The target is proline iminopeptidase from Sulfolobus acidocaldarius.

Target sequence: MSMEIEEGYKNILGLRIYYKLFKANSEKKLITLHGGPGGSHDYLEPLSELSKHGVNVLFYDQFGCGRSEEPKELSKYTVDYGVEELEELRKQIFNDKVVILGHSYGGLLALAYAIKYKENLKGCSLFY

Starting minibinder: MIINLKGNKTLEQLEEARKIYVDFMEKNPDSVFKLDKKPIKFILPDMFDDEDESVVFIIDDKGKILKEIKN

Co-folded model of the target and the binder:
């Protein structure tokens, strides 16, 4: 068994949210934000290579995506809800400053998060 | 397009980055950046240094720096 990978579910704002953490023995923490809709973290997994270079890399399926639970209320499908989901996940997994990396929609989410919670970030990277 | 926001950013810098990112998405809806064709450090340079120099890089899909914003 590889002690490099931890995966499972966390209860985030009342929903079961799938996560996959590629561990490194360091204080460097990266959370990745996949694009959507209908996406999942899977296409971002090549970024897991960073764990071999001393970075803890966290992937998760945003609410309503991939292996994560779908909310019952359509009003939950907002960027603001995604920001709170990310903050809660950060607290439950790392509870420390992180770098976030967002692709496509995930980049919009990253910027929205940074504007509200910049004190929790060491940096933010976006690509499209 | 890649935007890197290293270090502690002001709200004004974050809003500027948001404007640039949104504008690019609106003008290039079919663009797709493929991870499997680029070195990982190209997308996420050493963002974990504690250096206090605030730098924003906008980089095209070939690694060319298009814009640099310093604090």
């Amino acid at each position: 068994m590889s002690m490099e990978i931890e995966e499972g579910y966390k209860n985030i704002l009342g929903l079961r949210i799938y996560y996959k953490l590629f561990k490194a023995n360091s204080e460097k923490k990266l959370i990745t934000l996949h694009g959507g809709p209908g996406g999942s973290h899977d296409y971002l997994e090549p970024l897991s290579e960073l764990s071999k270079h001393g970075v803890n890399v966290l992937f998760y399926d945003q609410f309503g995506c991939g292996r994560s639970e779908e909310p019952k209320e359509l009003s939950k499908y907002t960027v603001d809800y995604g920001v709170e989901e990310l903050e809660e996940l950060r607290k439950q997994i790392f509870n420390d400053k992180v770098v976030i990396l967002g692709h496509s929609y995930g980049g919009l989410l990253a910027l929205a998060y940074a504007i509200k919670y910049k004190e929790n970030l060491k940096g933010c990277s976006l690509f499209y | 397009m890649i935007i890197n926001l290293k270090g502690n950013k002001t709200l004004e810098q974050l809003e500027e980055a948001r404007k640039i990112y949104v504008d690019f998405m609106e003008k290039n809806p079919d663009s797709v950046f493929k991870l499997d064709k680029k070195p990982i450090k190209f997308i996420l340079p050493d963002m974990f240094d504690d250096e206090d120099e605030s730098v924003v890089f906008i980089i095209d899909d070939k690694g060319k720096i298009l814009k640099e914003i310093k604090n």

All structures and effects on binding described here were predicted by computation, and none was measured in a laboratory.

## Mutant 1: Y21F

Introduced into the template (the best design so far, here the starting one), Y21F produced no net change in predicted binding. Y21, in the binder's first helix, hydrogen-bonded to the backbone of target S104 and F127 while resting against G107, L108, L111 and L126 to Y128. Phenylalanine gave up the hydrogen bonds but kept most of the packing, suggesting that the ring mattered more than the hydroxyl. The template kept Y21.

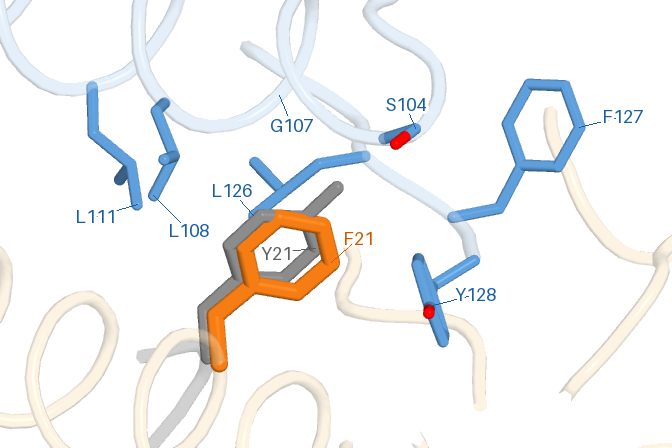
Y21F beside target S104, L108 and L126 to Y128, with the old side chain gray, the new one orange and target residues blue. These views use one predicted model apiece and draw its polar contacts as dashes; only those that persist from model to model count as bonds in the text.

## Mutant 2: F48H

Once F48H was made, the binder was predicted to grip the target more loosely than the template did. The binder's loop residue F48 had lain against target K28, K29, V55 and V99, and the mutant could not be placed reliably. Histidine is smaller and more polar, and probably suited the valines and lysine stems less well. F48 stayed.

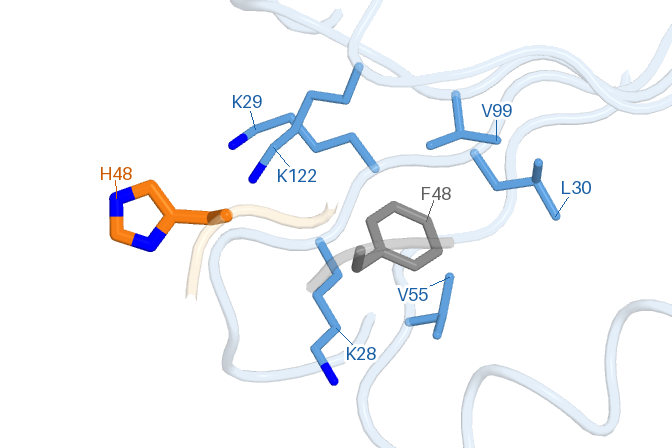
F48H laid onto the earlier pose, near target K28, K29, V55 and V99.

## Mutant 3: L5H/L35R

With L5H/L35R, predicted binding got worse. Binder L5 had paired its strand backbone with target C124 and packed against it, while loop residue L35 touched target L44, L47 and F127. Both changes put polar groups on nonpolar surfaces, but the mutant had no dependable pose and their effects could not be separated. Neither was kept.

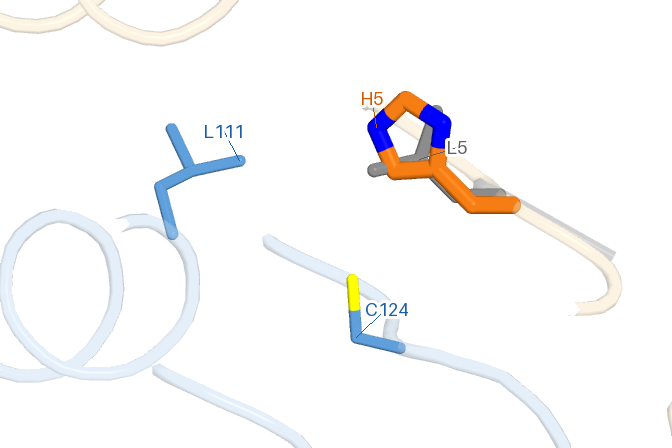
L5H with target L111 and C124.

## Mutant 4: V32K

V32K produced a gain in predicted binding and was carried into the template. Neither valine nor lysine at this binder loop position touched the target consistently, so the contacts did not explain the gain.

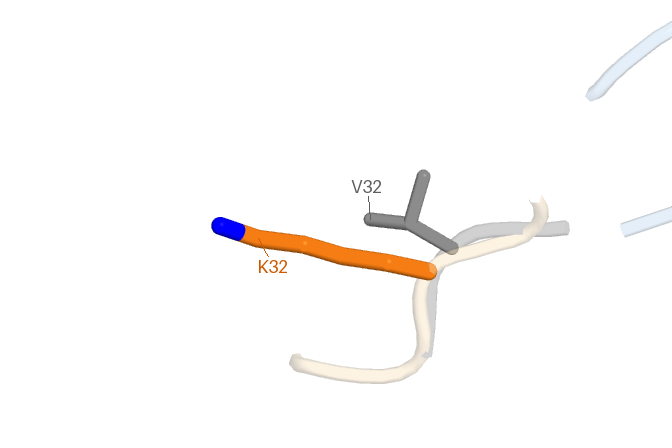
V32K, with no target residue close enough to draw.

## Mutant 5: L5R

Once L5R was made, the modelled grip was far looser than the template's, and the change was dropped. Leucine had both paired with and packed against target C124, whereas the arginine mutant yielded no trustworthy pose. Although arginine can make the same backbone bonds, its long, charged side chain probably fitted this nonpolar spot poorly, as histidine may have done.

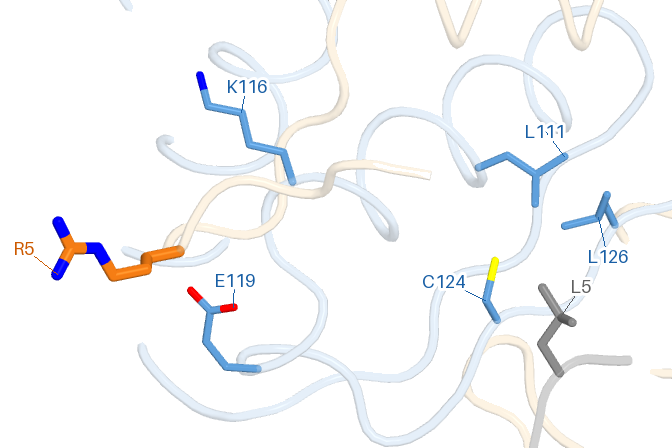
L5R laid onto the earlier pose, near target L111, C124 and L126.

## Mutant 6: E15I/L44D

When it came to E15I/L44D, predicted binding stayed about where it was. In the binder's helix, position 15 lost a faint contact with target I115, and in the loop, position 44 lost its packing against target L30. New contacts, from binder P39 to target L47 and E49 and from binder F42 to target S125, may have offset these and other losses. The template was unchanged.

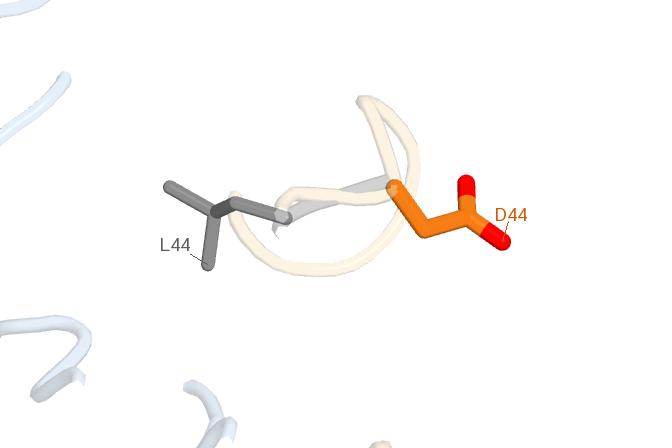
L44D, with the old binder laid onto the new pose and no target residue close enough to draw.

## Mutant 7: I2L/K6L

Introduced into the template, I2L/K6L produced a large loss in predicted binding and was discarded. Both positions lay in the binder's first strand, where I2 only grazed target S125 to F127 and K6 grazed target K122. The mutant's placement was uncertain. Such light contacts did not account for the loss; one or both changes may have disturbed the strand itself.

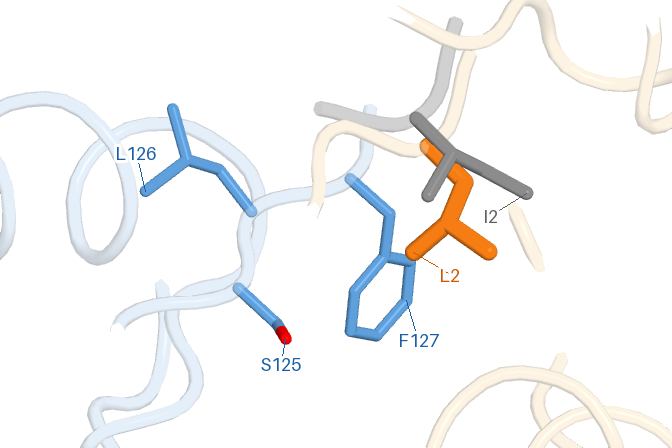
I2L beside target S125, L126 and F127.

## Mutant 8: F24K

With F24K in place, the binder was expected to hold the target far more loosely. F24, in the binder's first helix, had packed against target Y128, and the mutant had no reliable pose. A flexible, charged lysine was probably a poor substitute for a flat ring beside that tyrosine. F24 was retained.

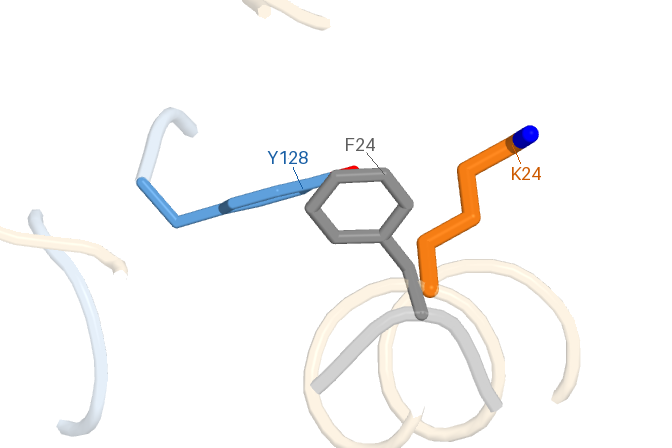
F24K beside target Y128.

## Mutant 9: K9N/F33Q

For K9N/F33Q, predicted binding got better, and both loop changes entered the template. Binder position 9 brushed target K118 before and after. F33 had packed against target F127 and Y128; Q33 kept only the Y128 packing but made backbone hydrogen bonds to target H103 and Y128. Binder K32 also came to rest on target H103. A better-seated loop was a plausible cause, although neither change was tried alone.

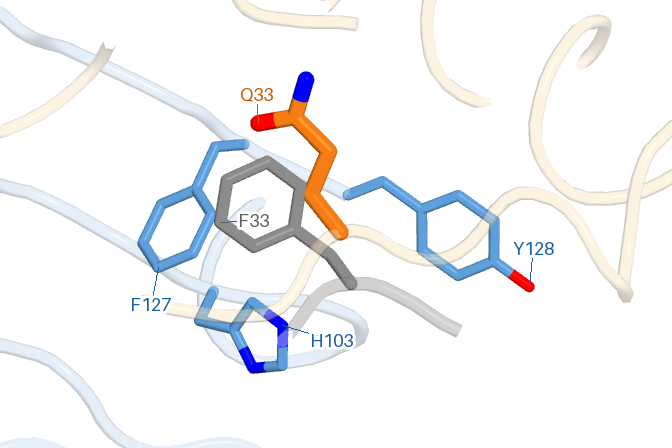
F33Q with target H103, F127 and Y128.

## Mutant 10: K32L

K32L produced a loss in predicted binding, so lysine stayed. In this template, binder K32 lay against target H103 and Y128 and hydrogen-bonded to S104. Leucine, whose side chain cannot form that bond, touched target Y43 instead, and binder P29 and Q33 lost contacts with target Y128. Since lysine had also outdone valine, the position seemed to favor a long side chain with a polar tip.

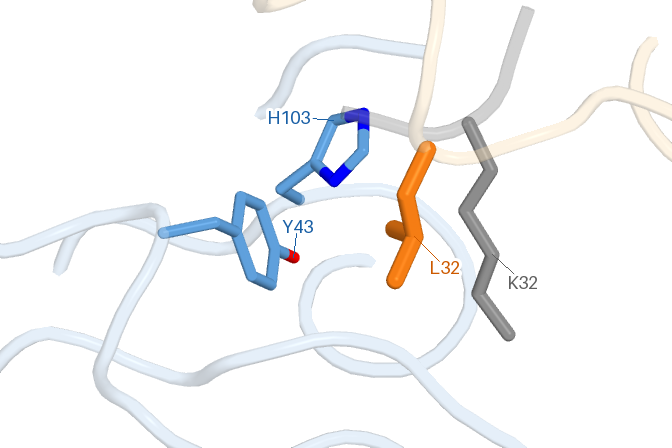
K32L, with the old binder laid onto the new pose, near target Y43 and H103.

## Mutant 11: F48M

Once F48M was made, the predicted grip was far looser, and the change was set aside. Binder F48 had covered target K28, K29, L30, V55 and V99, while methionine found no lasting contact. Taken with F48H, this suggested that neither a polar ring nor a flexible nonpolar chain could replace the broad, nonpolar ring of phenylalanine.

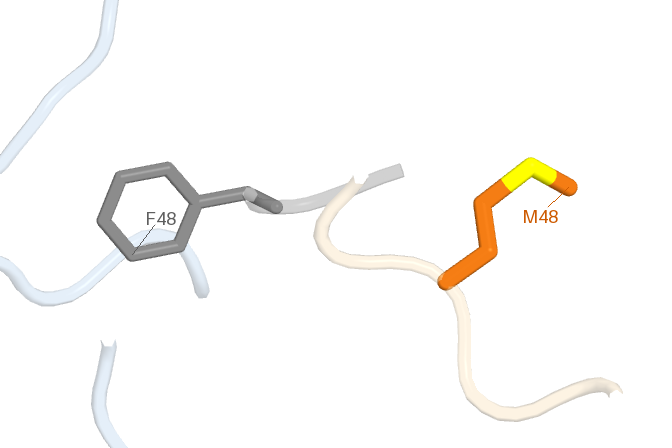
F48M, with the old binder laid onto the new pose and no target residue close enough to draw.

## Mutant 12: I2V

With I2V, predicted binding got worse, and the template kept isoleucine. Binder I2 had only skimmed target S125 to F127, and valine actually packed against F127. Elsewhere, however, binder L5 lost target L126, and binder D50 lost a salt bridge to target K122. The shorter side chain may have shifted how the strand sat, though its own contacts did not explain the loss.

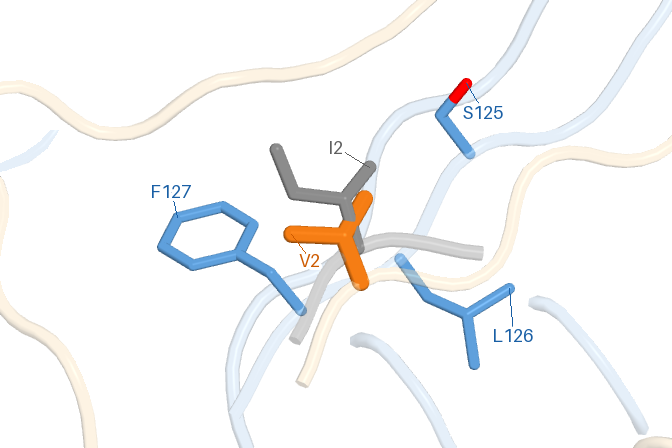
I2V beside target S125, L126 and F127.

## Mutant 13: N4K

Introduced into the template, N4K produced a gain in predicted binding and was kept. In the binder's first strand, N4 had hydrogen-bonded to target S125, whereas lysine only brushed C124 and S125. Binder F48 gained packing against target K122, while some other contacts disappeared. The hydrogen bond appeared dispensable, but the reason for the gain was unclear.

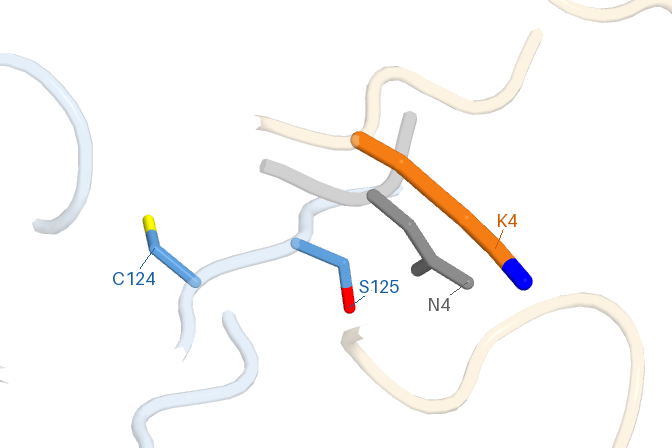
N4K beside target C124 and S125.

## Mutant 14: N28Y/D30N/F42Q

Once N28Y/D30N/F42Q was made, the binder was predicted to grip more tightly, and all three loop changes were carried forward. Binder position 28 touched target Y128 only lightly with either residue, and positions 30 and 42 had no stable target contact before or after. The contacts offered no explanation, and no single change could be credited.

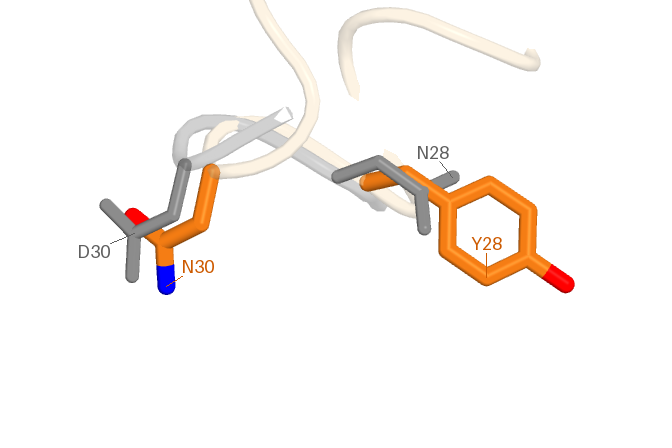
N28Y and D30N, with no target residue close enough to draw.

## Mutant 15: M1T

When it came to M1T, predicted binding got far worse, so M1 stayed. At the start of the binder's strand, both residues paired through the backbone with target Y128. Binder F24, however, lost its packing on Y128, and contacts around binder M47 and F48 shifted. Methionine's longer, nonpolar side chain may have supported the binder's structure around that tyrosine.

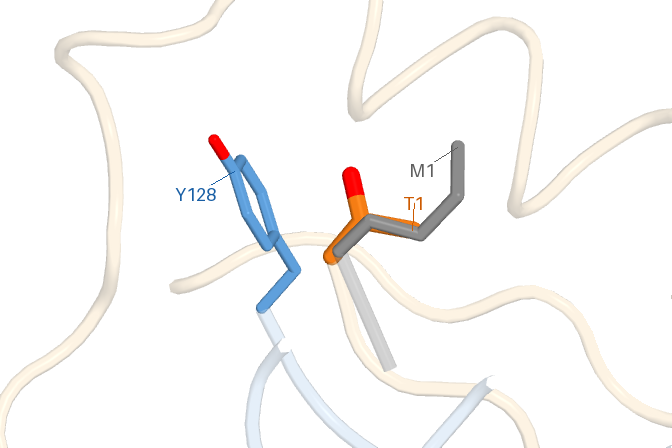
M1T beside target Y128.

## Mutant 16: I43N

I43N produced a large loss in predicted binding and was not kept. The binder's loop residue I43 had packed against target L101 and F127, with a backbone hydrogen bond to S125. Asparagine held none of these, and binder P45 also left target V99 and G123. A polar amide probably could not anchor the loop on this nonpolar strand surface.

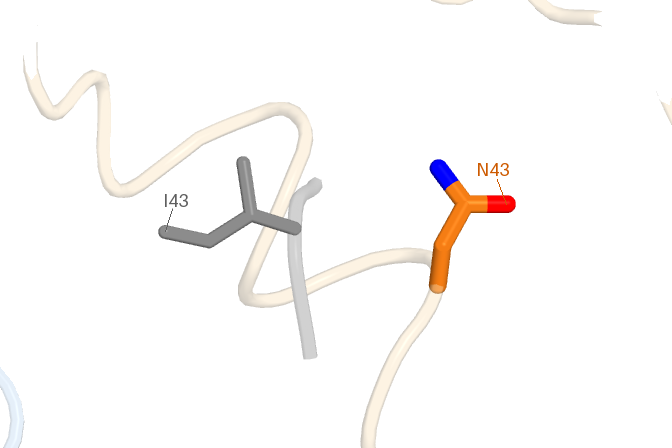
I43N, with the old binder laid onto the new pose and no target residue close enough to draw.

## The final design and what the target favors

The best design was mutant 14, which carried N4K/K9N/N28Y/D30N/V32K/F33Q/F42Q. Its predicted binding was far better than the starting design's, and its interface was modelled with confidence.

Final sequence: MIIKLKGNNTLEQLEEARKIYVDFMEKYPNSKQKLDKKPIKQILPDMFDDEDESVVFIIDDKGKILKEIKN

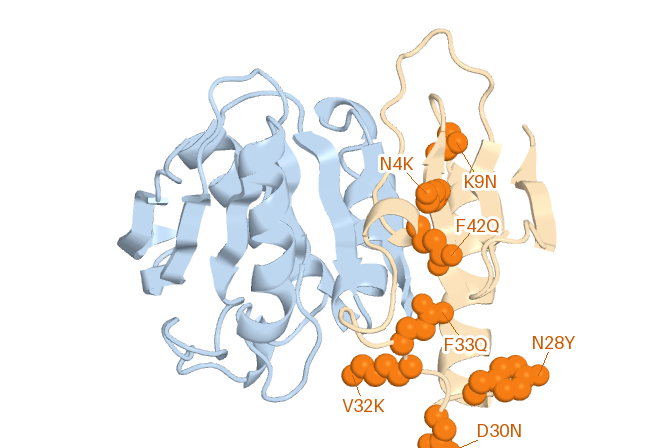
The final complex, with the target pale blue, the binder pale orange and side chains that differ from the start as orange spheres.

The predictions favored a binder strand paired along the target's last strand, with binder M1, I3 and L5 bonded to the backbone of target Y128, L126 and C124. Methionine was preferred at position 1, isoleucine at 2 and leucine at 5, while position 4 did better with lysine than asparagine.

In the binder's helix, L11 and L14 covered target I115, and aromatic residues at 21 and 24 met target Y128. Either tyrosine or phenylalanine served at 21. The following loop did best with polar K32 and Q33 near target H103, S104 and Y128, though Q33 was never tested alone.

Further along, the models favored nonpolar anchors: binder L35 on target L44, P46 and L47, I43 on target L101 and F127, and F48, which finally sat on target L121 to G123. They argued against charged or polar side chains at binder positions 5, 24 and 43, against leucine at 32, and against trading F48 for histidine or methionine. Even modest changes at the start of the strand were predicted to be costly, so light side-chain contact with the target did not make a position safe to change.